Scientist: A methionine at the start of a helix marks this site on our target, Protein C10.

The target sequence is: MASAPAQQPTLTVEQARVVLSEVIQAFSVPENAARMEEARESACNDMGKMLQLVLPVATQIQQEVIKAYGFNNEGEGVLKFARLVKMYETQDPEIAAMSVKLKSLLLPPLSTPPIGSGIPTS

The starting minibinder, of 76 residues, is: SLLMRMLREIEEMFRRMLREGIRVIKEILQPYYDRAKSEEDKEDVEFYKEMFIELVKDYLEKRKEQAIKELFKEFQ

Structure prediction before any mutation:
């Protein structure tokens, strides 16, 4: 079977929609939600740590889902999936909305960082 | 002025956060660059990097706007 050559899988827009929906749903599985929450809490509202701790977990969750659809090399698959989603989101409003949702799951909101606390009075 | 100084501090803080975010994204993606075997694979890594940099930029811009709004509330 050659559905996963060294290049990239080819998915129709309907198949991409299904896969993207499954990826989004995977973040709601209790085990995965707990993994994401733990990483977020460990980041302590620090952008650098947020990226270091959360992004790998989010990427792994995506990889675990898309492997079933031929995105089968570690790391490479998620990159190719991201490009596929980008290709379709300009054409398909539903994929565009799901892409926005996925991105919010990849980088959850930080608290507003403090600005110079205590405005000096002169 | 006090307001101008506070605005500069906000700008500087978010600029530092963006630089740190970009550095971390590059670190996370370095293994992908190291494993890339073709120019196409390197382009895939570059696309993914730019996607996350843009995501971080959008996120920080929204937070900066919020911080500025909070600052102006102090001047009412």
């Amino acid at each position: 079977m050659a559905s996963a050559p060294a290049q990239q899988p080819t998915l129709t827009v309907e198949q991409a929609r299904v896969v993207l929906s499954e990826v989004i749903q995977a973040f709601s599985v209790p085990e995965n939600a707990a993994r994401m929450e733990e990483a977020r809490e460990s980041a302590c509202n620090d952008m650098g740590k947020m990226l270091q701790l959360v992004l790998p977990v989010a990427t792994q969750i995506q990889q675990e889902v898309i492997k079933a659809y031929g995105f089968n090399n570690e790391g490479e698959g998620v990159l190719k999936f991201a490009r596929l989603v980008k290709m379709y989101e300009t054409q398909d409003p539903e994929i565009a909305a799901m892409s926005v949702k996925l991105k919010s799951l990849l980088l959850p909101p930080l608290s507003t960082p403090p600005i110079g606390s205590g405005i000096p009075t002169s | 002025s006090l307001l101008m100084r506070m605005l500069r501090e906000i700008e500087e803080m978010f600029r530092r956060m963006l630089r740190e975010g970009i550095r971390v994204i590059k670190e996370i993606l370095q293994p992908y660059y190291d494993r890339a075997k073709s120019e196409e694979d390197k382009e895939d890594v570059e696309f993914y990097k730019e996607m996350f940099i843009e995501l971080v930029k959008d996120y920080l811009e929204k937070r900066k706007e919020q911080a500025i709004k909070e600052l102006f509330k102090e001047f009412q």

Colleague: All structures and binding effects here are computed, with no experimental test. Each step alters the binder and is compared with the best design so far, the reference.

Scientist: What does L2M+L60F do?

Colleague: Predicted binding is essentially unchanged. Binder position 2 loses a marginal contact with target Pro120. On the binder's second helix, Phe60 rests against target Met47 as leucine does.

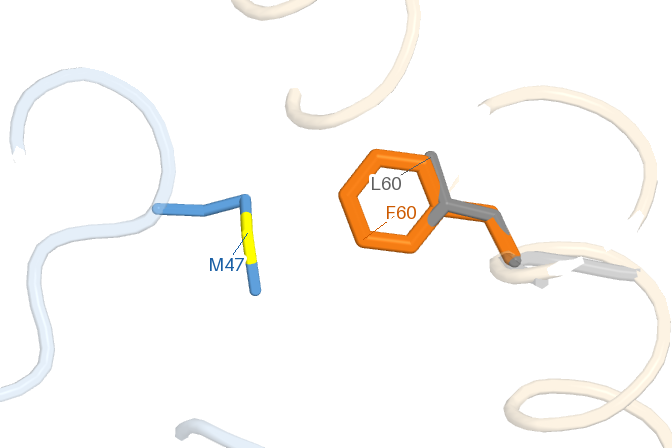
L60F beside target Met47, with the old side chain gray, the new one orange and target residues blue. Each close-up shows one of several predicted models, with close polar atoms joined by dashes; the text follows the consensus of the predictions, so the two can differ.

Scientist: And M17Q+V24A, on the first helix?

Colleague: Predicted binding is improved, making this the reference. Binder Met17 only grazes target Met47, whereas glutamine lies against it and hydrogen-bonds to its backbone. Binder Ala24 keeps valine's contacts with target Gly48, Leu51 and Gln52. The added bond, the smaller side chain or both may help.

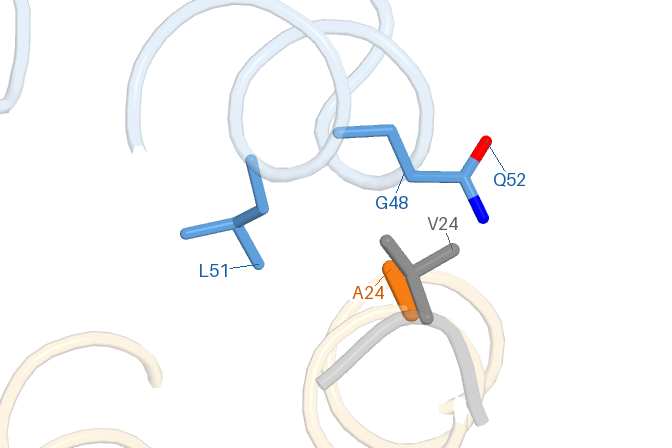
V24A beside target Gly48, Leu51 and Gln52.

Scientist: What about A24F+Y59L?

Colleague: That reduces predicted binding. Binder Phe24 loses target Leu51, while Leu59 loses tyrosine's contact with target Leu110 and its hydrogen bond to the Pro108 backbone. Nearby first-helix contacts also disappear, suggesting that phenylalanine crowds a close fit.

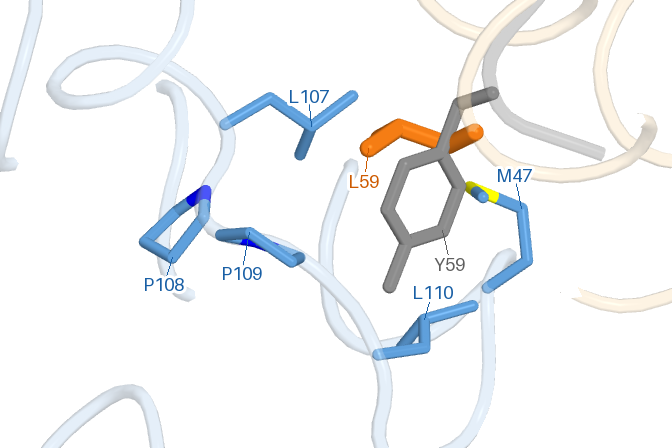
Y59L beside target Met47 and Leu107 through Leu110.

Scientist: How does M6F+E9T fare?

Colleague: Predicted binding stays about level. The old residues reach target Ile119 and Pro120, and neither replacement holds a contact, so those interactions with the target's tail seem dispensable.

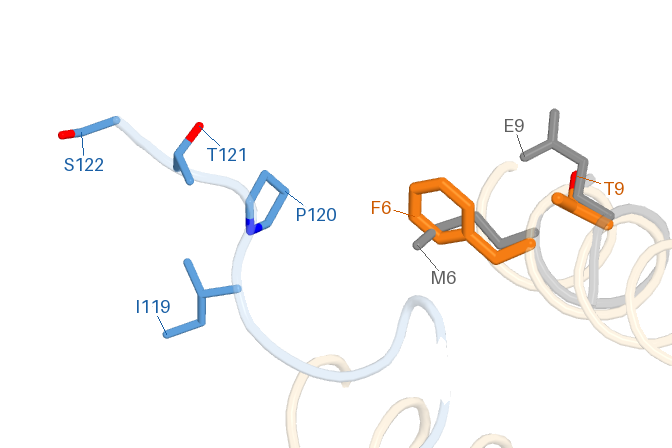
M6F+E9T near target Ile119 through Ser122.

Scientist: And M13Y+E43R?

Colleague: There is little difference in predicted binding. Binder Met13 skims the target's tail, while tyrosine lies against Gly118 and Ile119 there and bonds to the backbone of target Asn45. Binder position 43 loses a faint contact with target Arg83. The added contacts bring no evident net benefit.

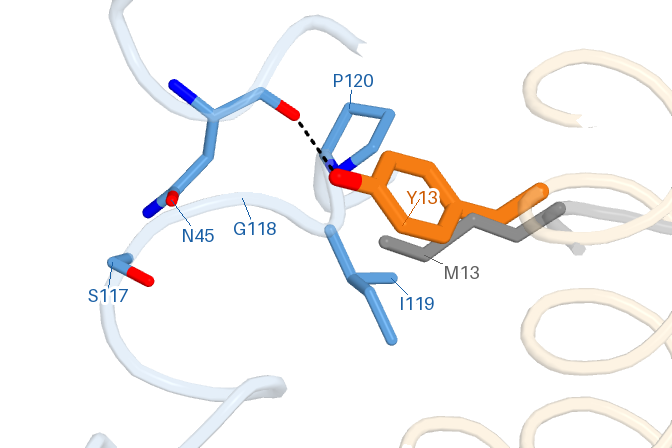
M13Y beside target Asn45 and Ser117 through Pro120.

Scientist: What happens with E20S+Q66L?

Colleague: Predicted binding improves, and both changes join the reference. Binder Glu20 hardly reaches target Gly48, but serine hydrogen-bonds to that residue's backbone and to target Asp46. A small hydroxyl plausibly suits this acidic neighbor better than another negative charge. Binder Leu66 stays against target Leu110 without glutamine's backbone bond, and may also contribute.

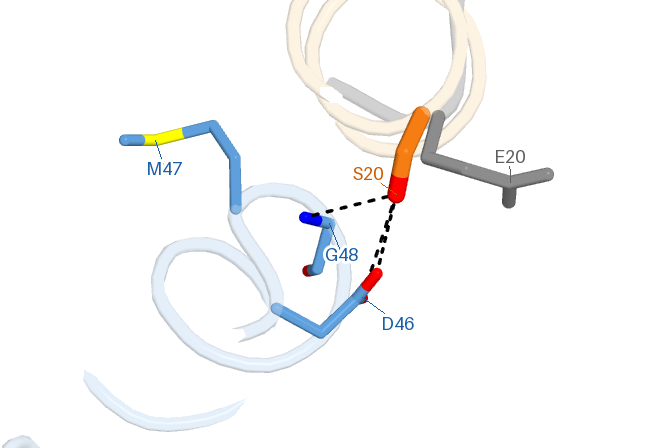
E20S beside target Asp46, Met47 and Gly48.

Scientist: And with E27Q+Y59S?

Colleague: Predicted binding is roughly unchanged. Binder Gln27 preserves the hydrogen bond to target Gln52. Serine gives up most of tyrosine's contact with target Met47 and the Leu107 to Leu110 loop, including the backbone bond. The contacts don't explain why that is tolerated.

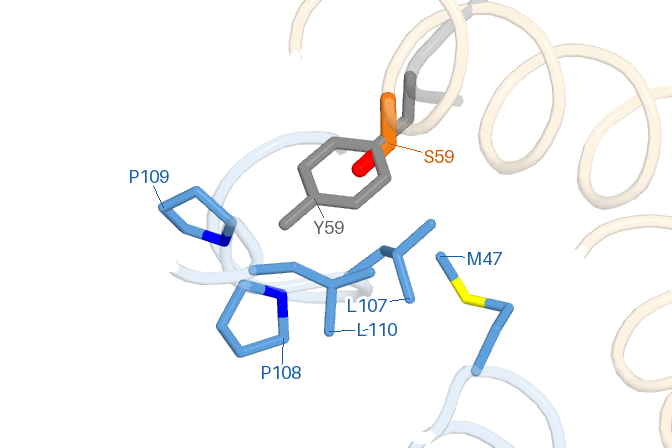
Y59S beside target Met47 and Leu107 through Leu110.

Scientist: What comes of M13E+F52M?

Colleague: The pair improves predicted binding and becomes the reference. Binder position 13 lets go of target Gly116, while Met52 meets target Leu55 and Leu106 as phenylalanine does. Flexible methionine may fit better, or glutamate may suit an exposed position, but the contacts don't settle it.

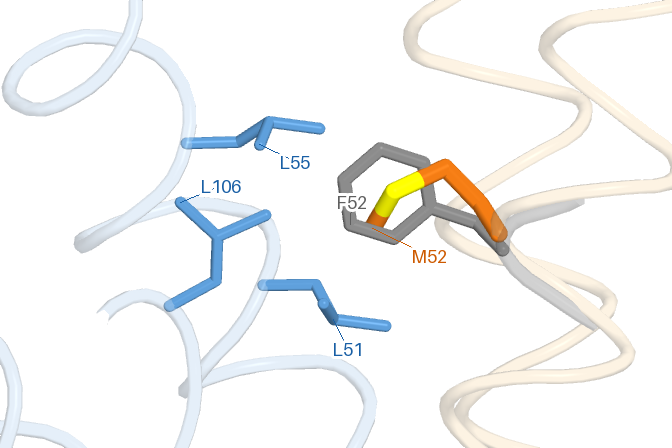
F52M beside target Leu51, Leu55 and Leu106.

Scientist: How about I28Q+Y48I?

Colleague: Predicted binding is reduced. Binder position 28 loses target Leu51 and Gln52, keeping Leu55. Position 48 loses target Val78 and Ala82, keeping Leu79. Both helices cover less hydrophobic surface, a likely cause.

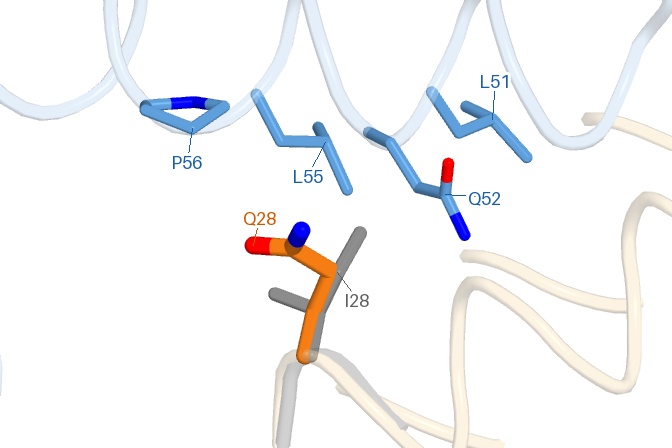
I28Q beside target Leu51, Gln52, Leu55 and Pro56.

Scientist: And F47S+E70A?

Colleague: Predicted binding hardly moves. Binder Phe47 lies across target Ala82, Arg83 and Lys86, whereas serine only brushes the latter two, so the ring appears optional. Position 70 has no stable contact either way.

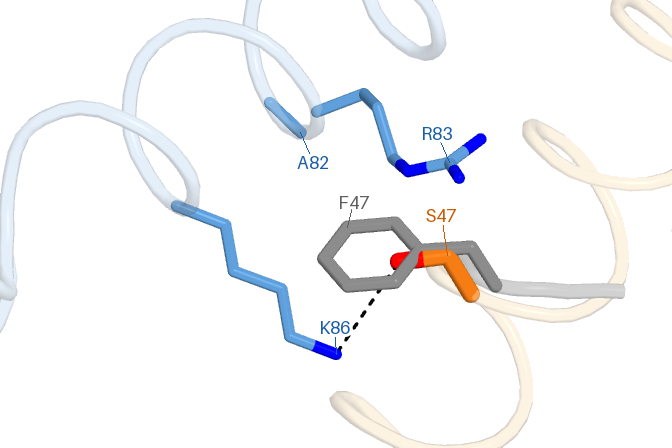
F47S beside target Ala82, Arg83 and Lys86.

Scientist: What does E70A+K73R give?

Colleague: Much the same predicted binding. Neither binder position engages the target consistently, before or after.

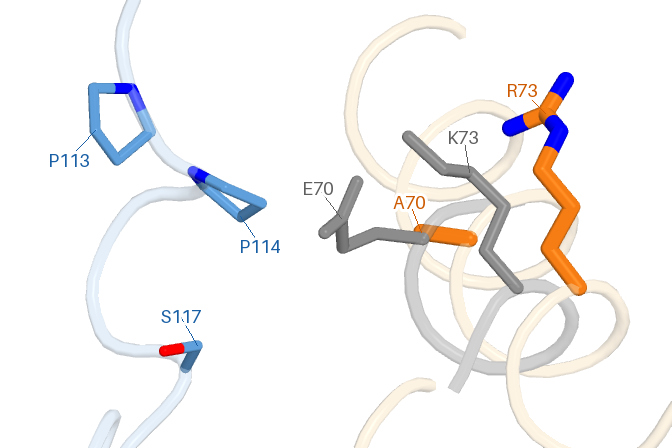
E70A+K73R with target Pro113, Pro114 and Ser117.

Scientist: And E40R+L60F?

Colleague: Here predicted binding is reduced. Binder Glu40 grazes target Arg83, and arginine puts a like charge there. Binder Phe60 retains target Met47, though binder Val56 loses target Met47 and Leu51. Since L60F is tolerated in the first step, repulsion is a reasonable suspect, but the background differs.

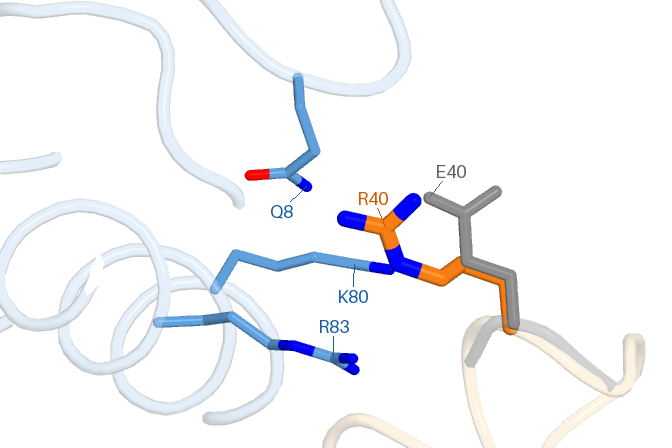
E40R near target Gln8, Lys80 and Arg83.

Scientist: Where does S20I+Y59Q land?

Colleague: Predicted binding is greatly reduced. Isoleucine lacks serine's hydroxyl and loses the bonds to target Asp46 and Gly48. Binder Gln59 trades tyrosine's broad contacts for target Pro109 and a bond to the Leu107 backbone. Given the tolerance for serine at 59, position 20 seems the likelier cause.

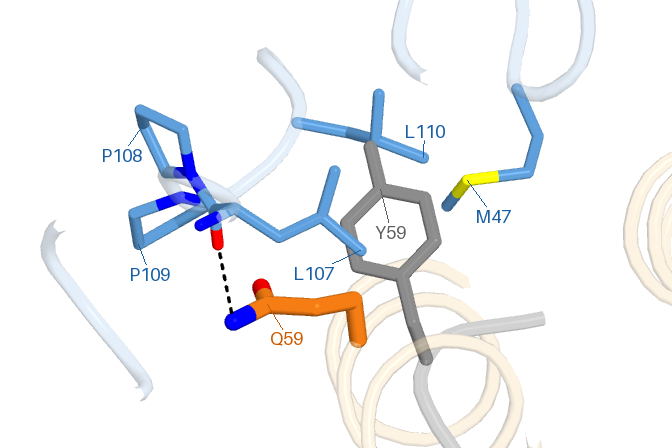
Y59Q beside target Met47 and Leu107 through Leu110.

Scientist: What about S20G+E40G?

Colleague: It sharply reduces predicted binding. The binder's placement is too uncertain to read contacts from. Glycine removes the hydroxyl that bonds to target Asp46 and Gly48, and a glycine in each helix could also loosen the fold.

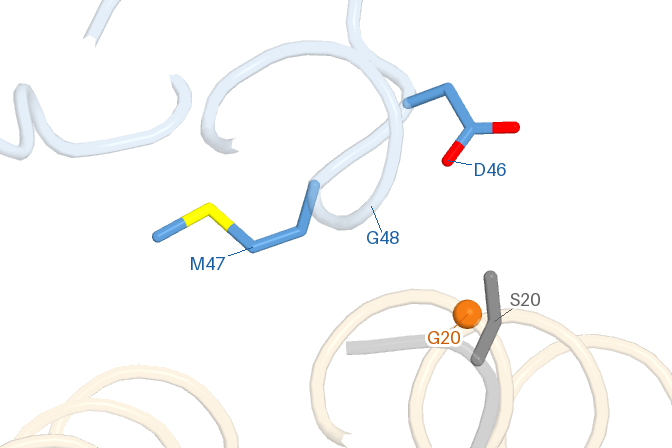
S20G with target Asp46, Met47 and Gly48.

Scientist: And S20F+F47D?

Colleague: The reduction in predicted binding is large. Binder Phe20 merely skims target Asp46 and Gly48, without serine's bonds. Binder Asp47 exchanges the ring's packing for a salt bridge to target Arg83. Losing binder Ser20 is the common thread in these three steps, although none isolates it.

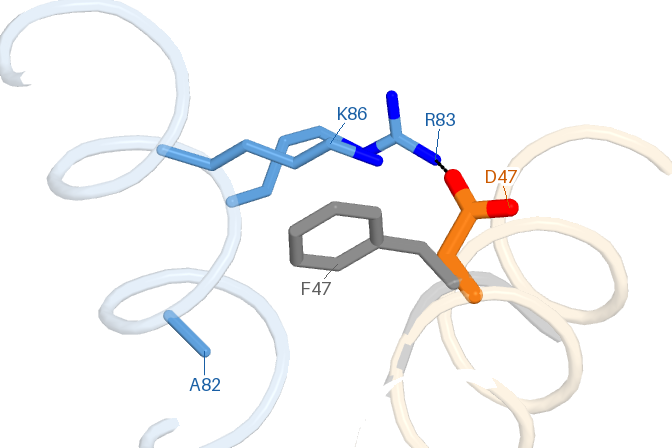
F47D beside target Ala82, Arg83 and Lys86.

Scientist: How does G21L+Y59F compare?

Colleague: Predicted binding is strongly reduced. Binder Leu21 presses on target Met47 and Leu51, which glycine scarcely touches, and binder Gln17 loses its bonds to the backbone of target Asn45 and Met47. The added bulk may wedge the helix away. Binder Phe59 keeps tyrosine's packing but loses the bond to target Pro108.

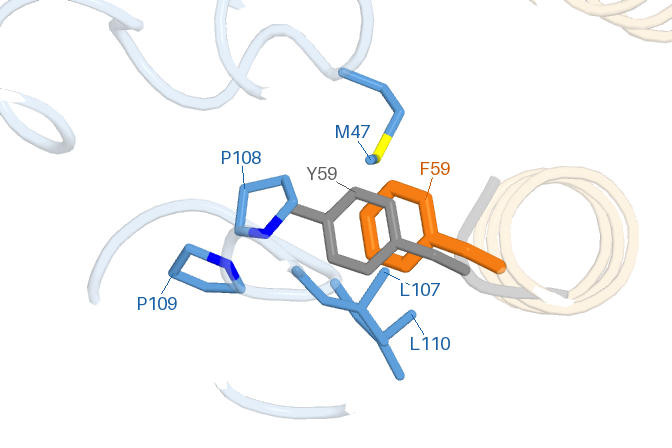
Y59F beside target Met47 and Leu107 through Leu110.

Scientist: And Y59L+L66M?

Colleague: This pair reduces predicted binding. Binder Leu59 stays on target Met47, Leu107 and Leu110, but swaps Pro108 and its hydrogen bond for contact with Pro109. Binder positions 62 and 66 both lose target Leu110, so a looser hold on that loop may be responsible.

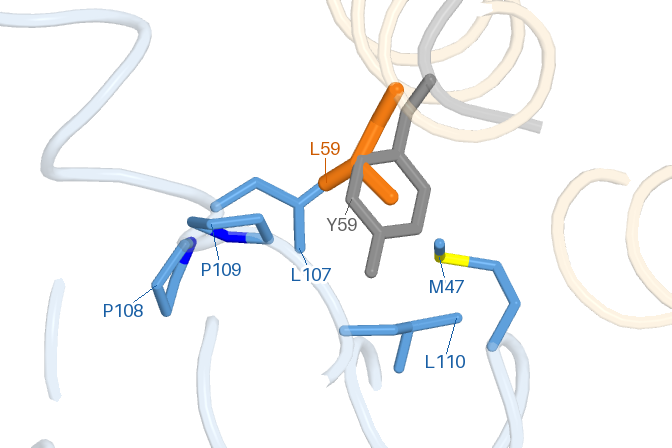
Y59L beside target Met47 and Leu107 through Leu110.

Scientist: What follows from F47S+R63A?

Colleague: Predicted binding is about the same. Binder Ser47 keeps only target Arg83 of the ring's partners, and position 63 shifts from target Leu110 to Pro114. A new salt bridge between binder Arg16 and target Asp46 may offset the losses.

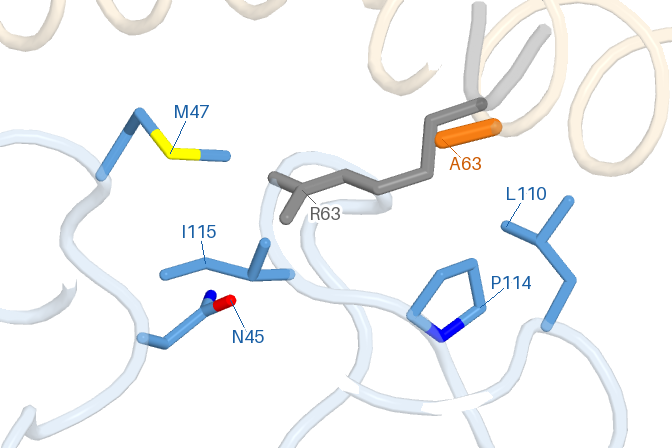
R63A with target Asn45, Met47, Leu110, Pro114 and Ile115.

Scientist: And D41E+D44R?

Colleague: They leave predicted binding practically unchanged. The aspartates' salt bridges to target Lys80 and Arg83 vanish, and binder Glu41 approaches the like charge of target Glu76. Binder Arg44 lies along target Leu79, Lys80 and Arg83, so its long side chain may compensate through packing.

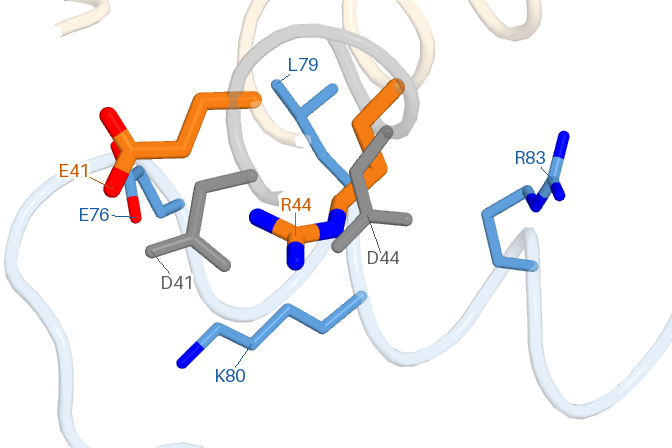
D41E+D44R beside target Glu76, Leu79, Lys80 and Arg83.

Scientist: Which design ranks highest overall?

Colleague: The one carrying M13E+M17Q+E20S+V24A+F52M+Q66L, whose predicted binding is greatly improved over the start, with a confidently modeled interface.

Its sequence is: SLLMRMLREIEEEFRRQLRSGIRAIKEILQPYYDRAKSEEDKEDVEFYKEMMIELVKDYLEKRKELAIKELFKEFQ

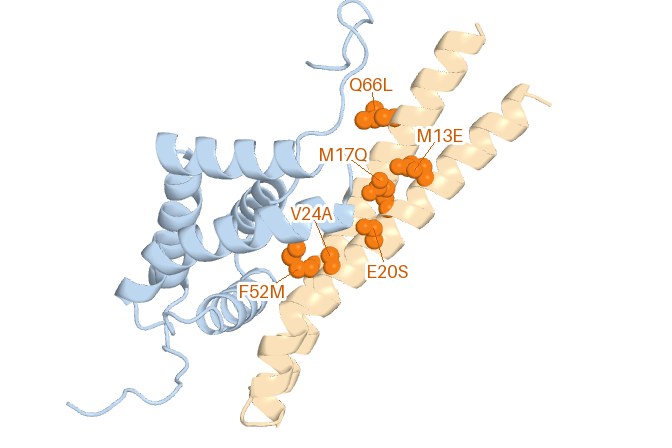
The final complex, with the target pale blue, the binder pale orange and side chains that differ from the start as orange spheres.

Scientist: So what does this target want from a binder?

Colleague: The predictions favor a close, hydrogen-bonded fit around target Met47. Binder Gln17 and Ser20 supply the bonds, with small residues at 21 and 24. Hydrophobic binder residues carry the rest: Ile28 on target Leu51 and Leu55, Tyr48 on target Val78, Leu79 and Ala82, and Met52 on target Leu55 and Leu106. Binder Tyr59 and Leu66 cover the loop around target Leu110, though serine at 59 is tolerated. The ring at binder position 47 and the salt bridges from 41 and 44 appear replaceable.

Because the changes come in pairs, advice on single positions is inferred. On the binder, the predictions argue against glycine or hydrophobic residues at 20, bulk at 21 or 24, thinner packing at 28 and 48, leucine at 59, and a positive charge at 40 beside target Arg83.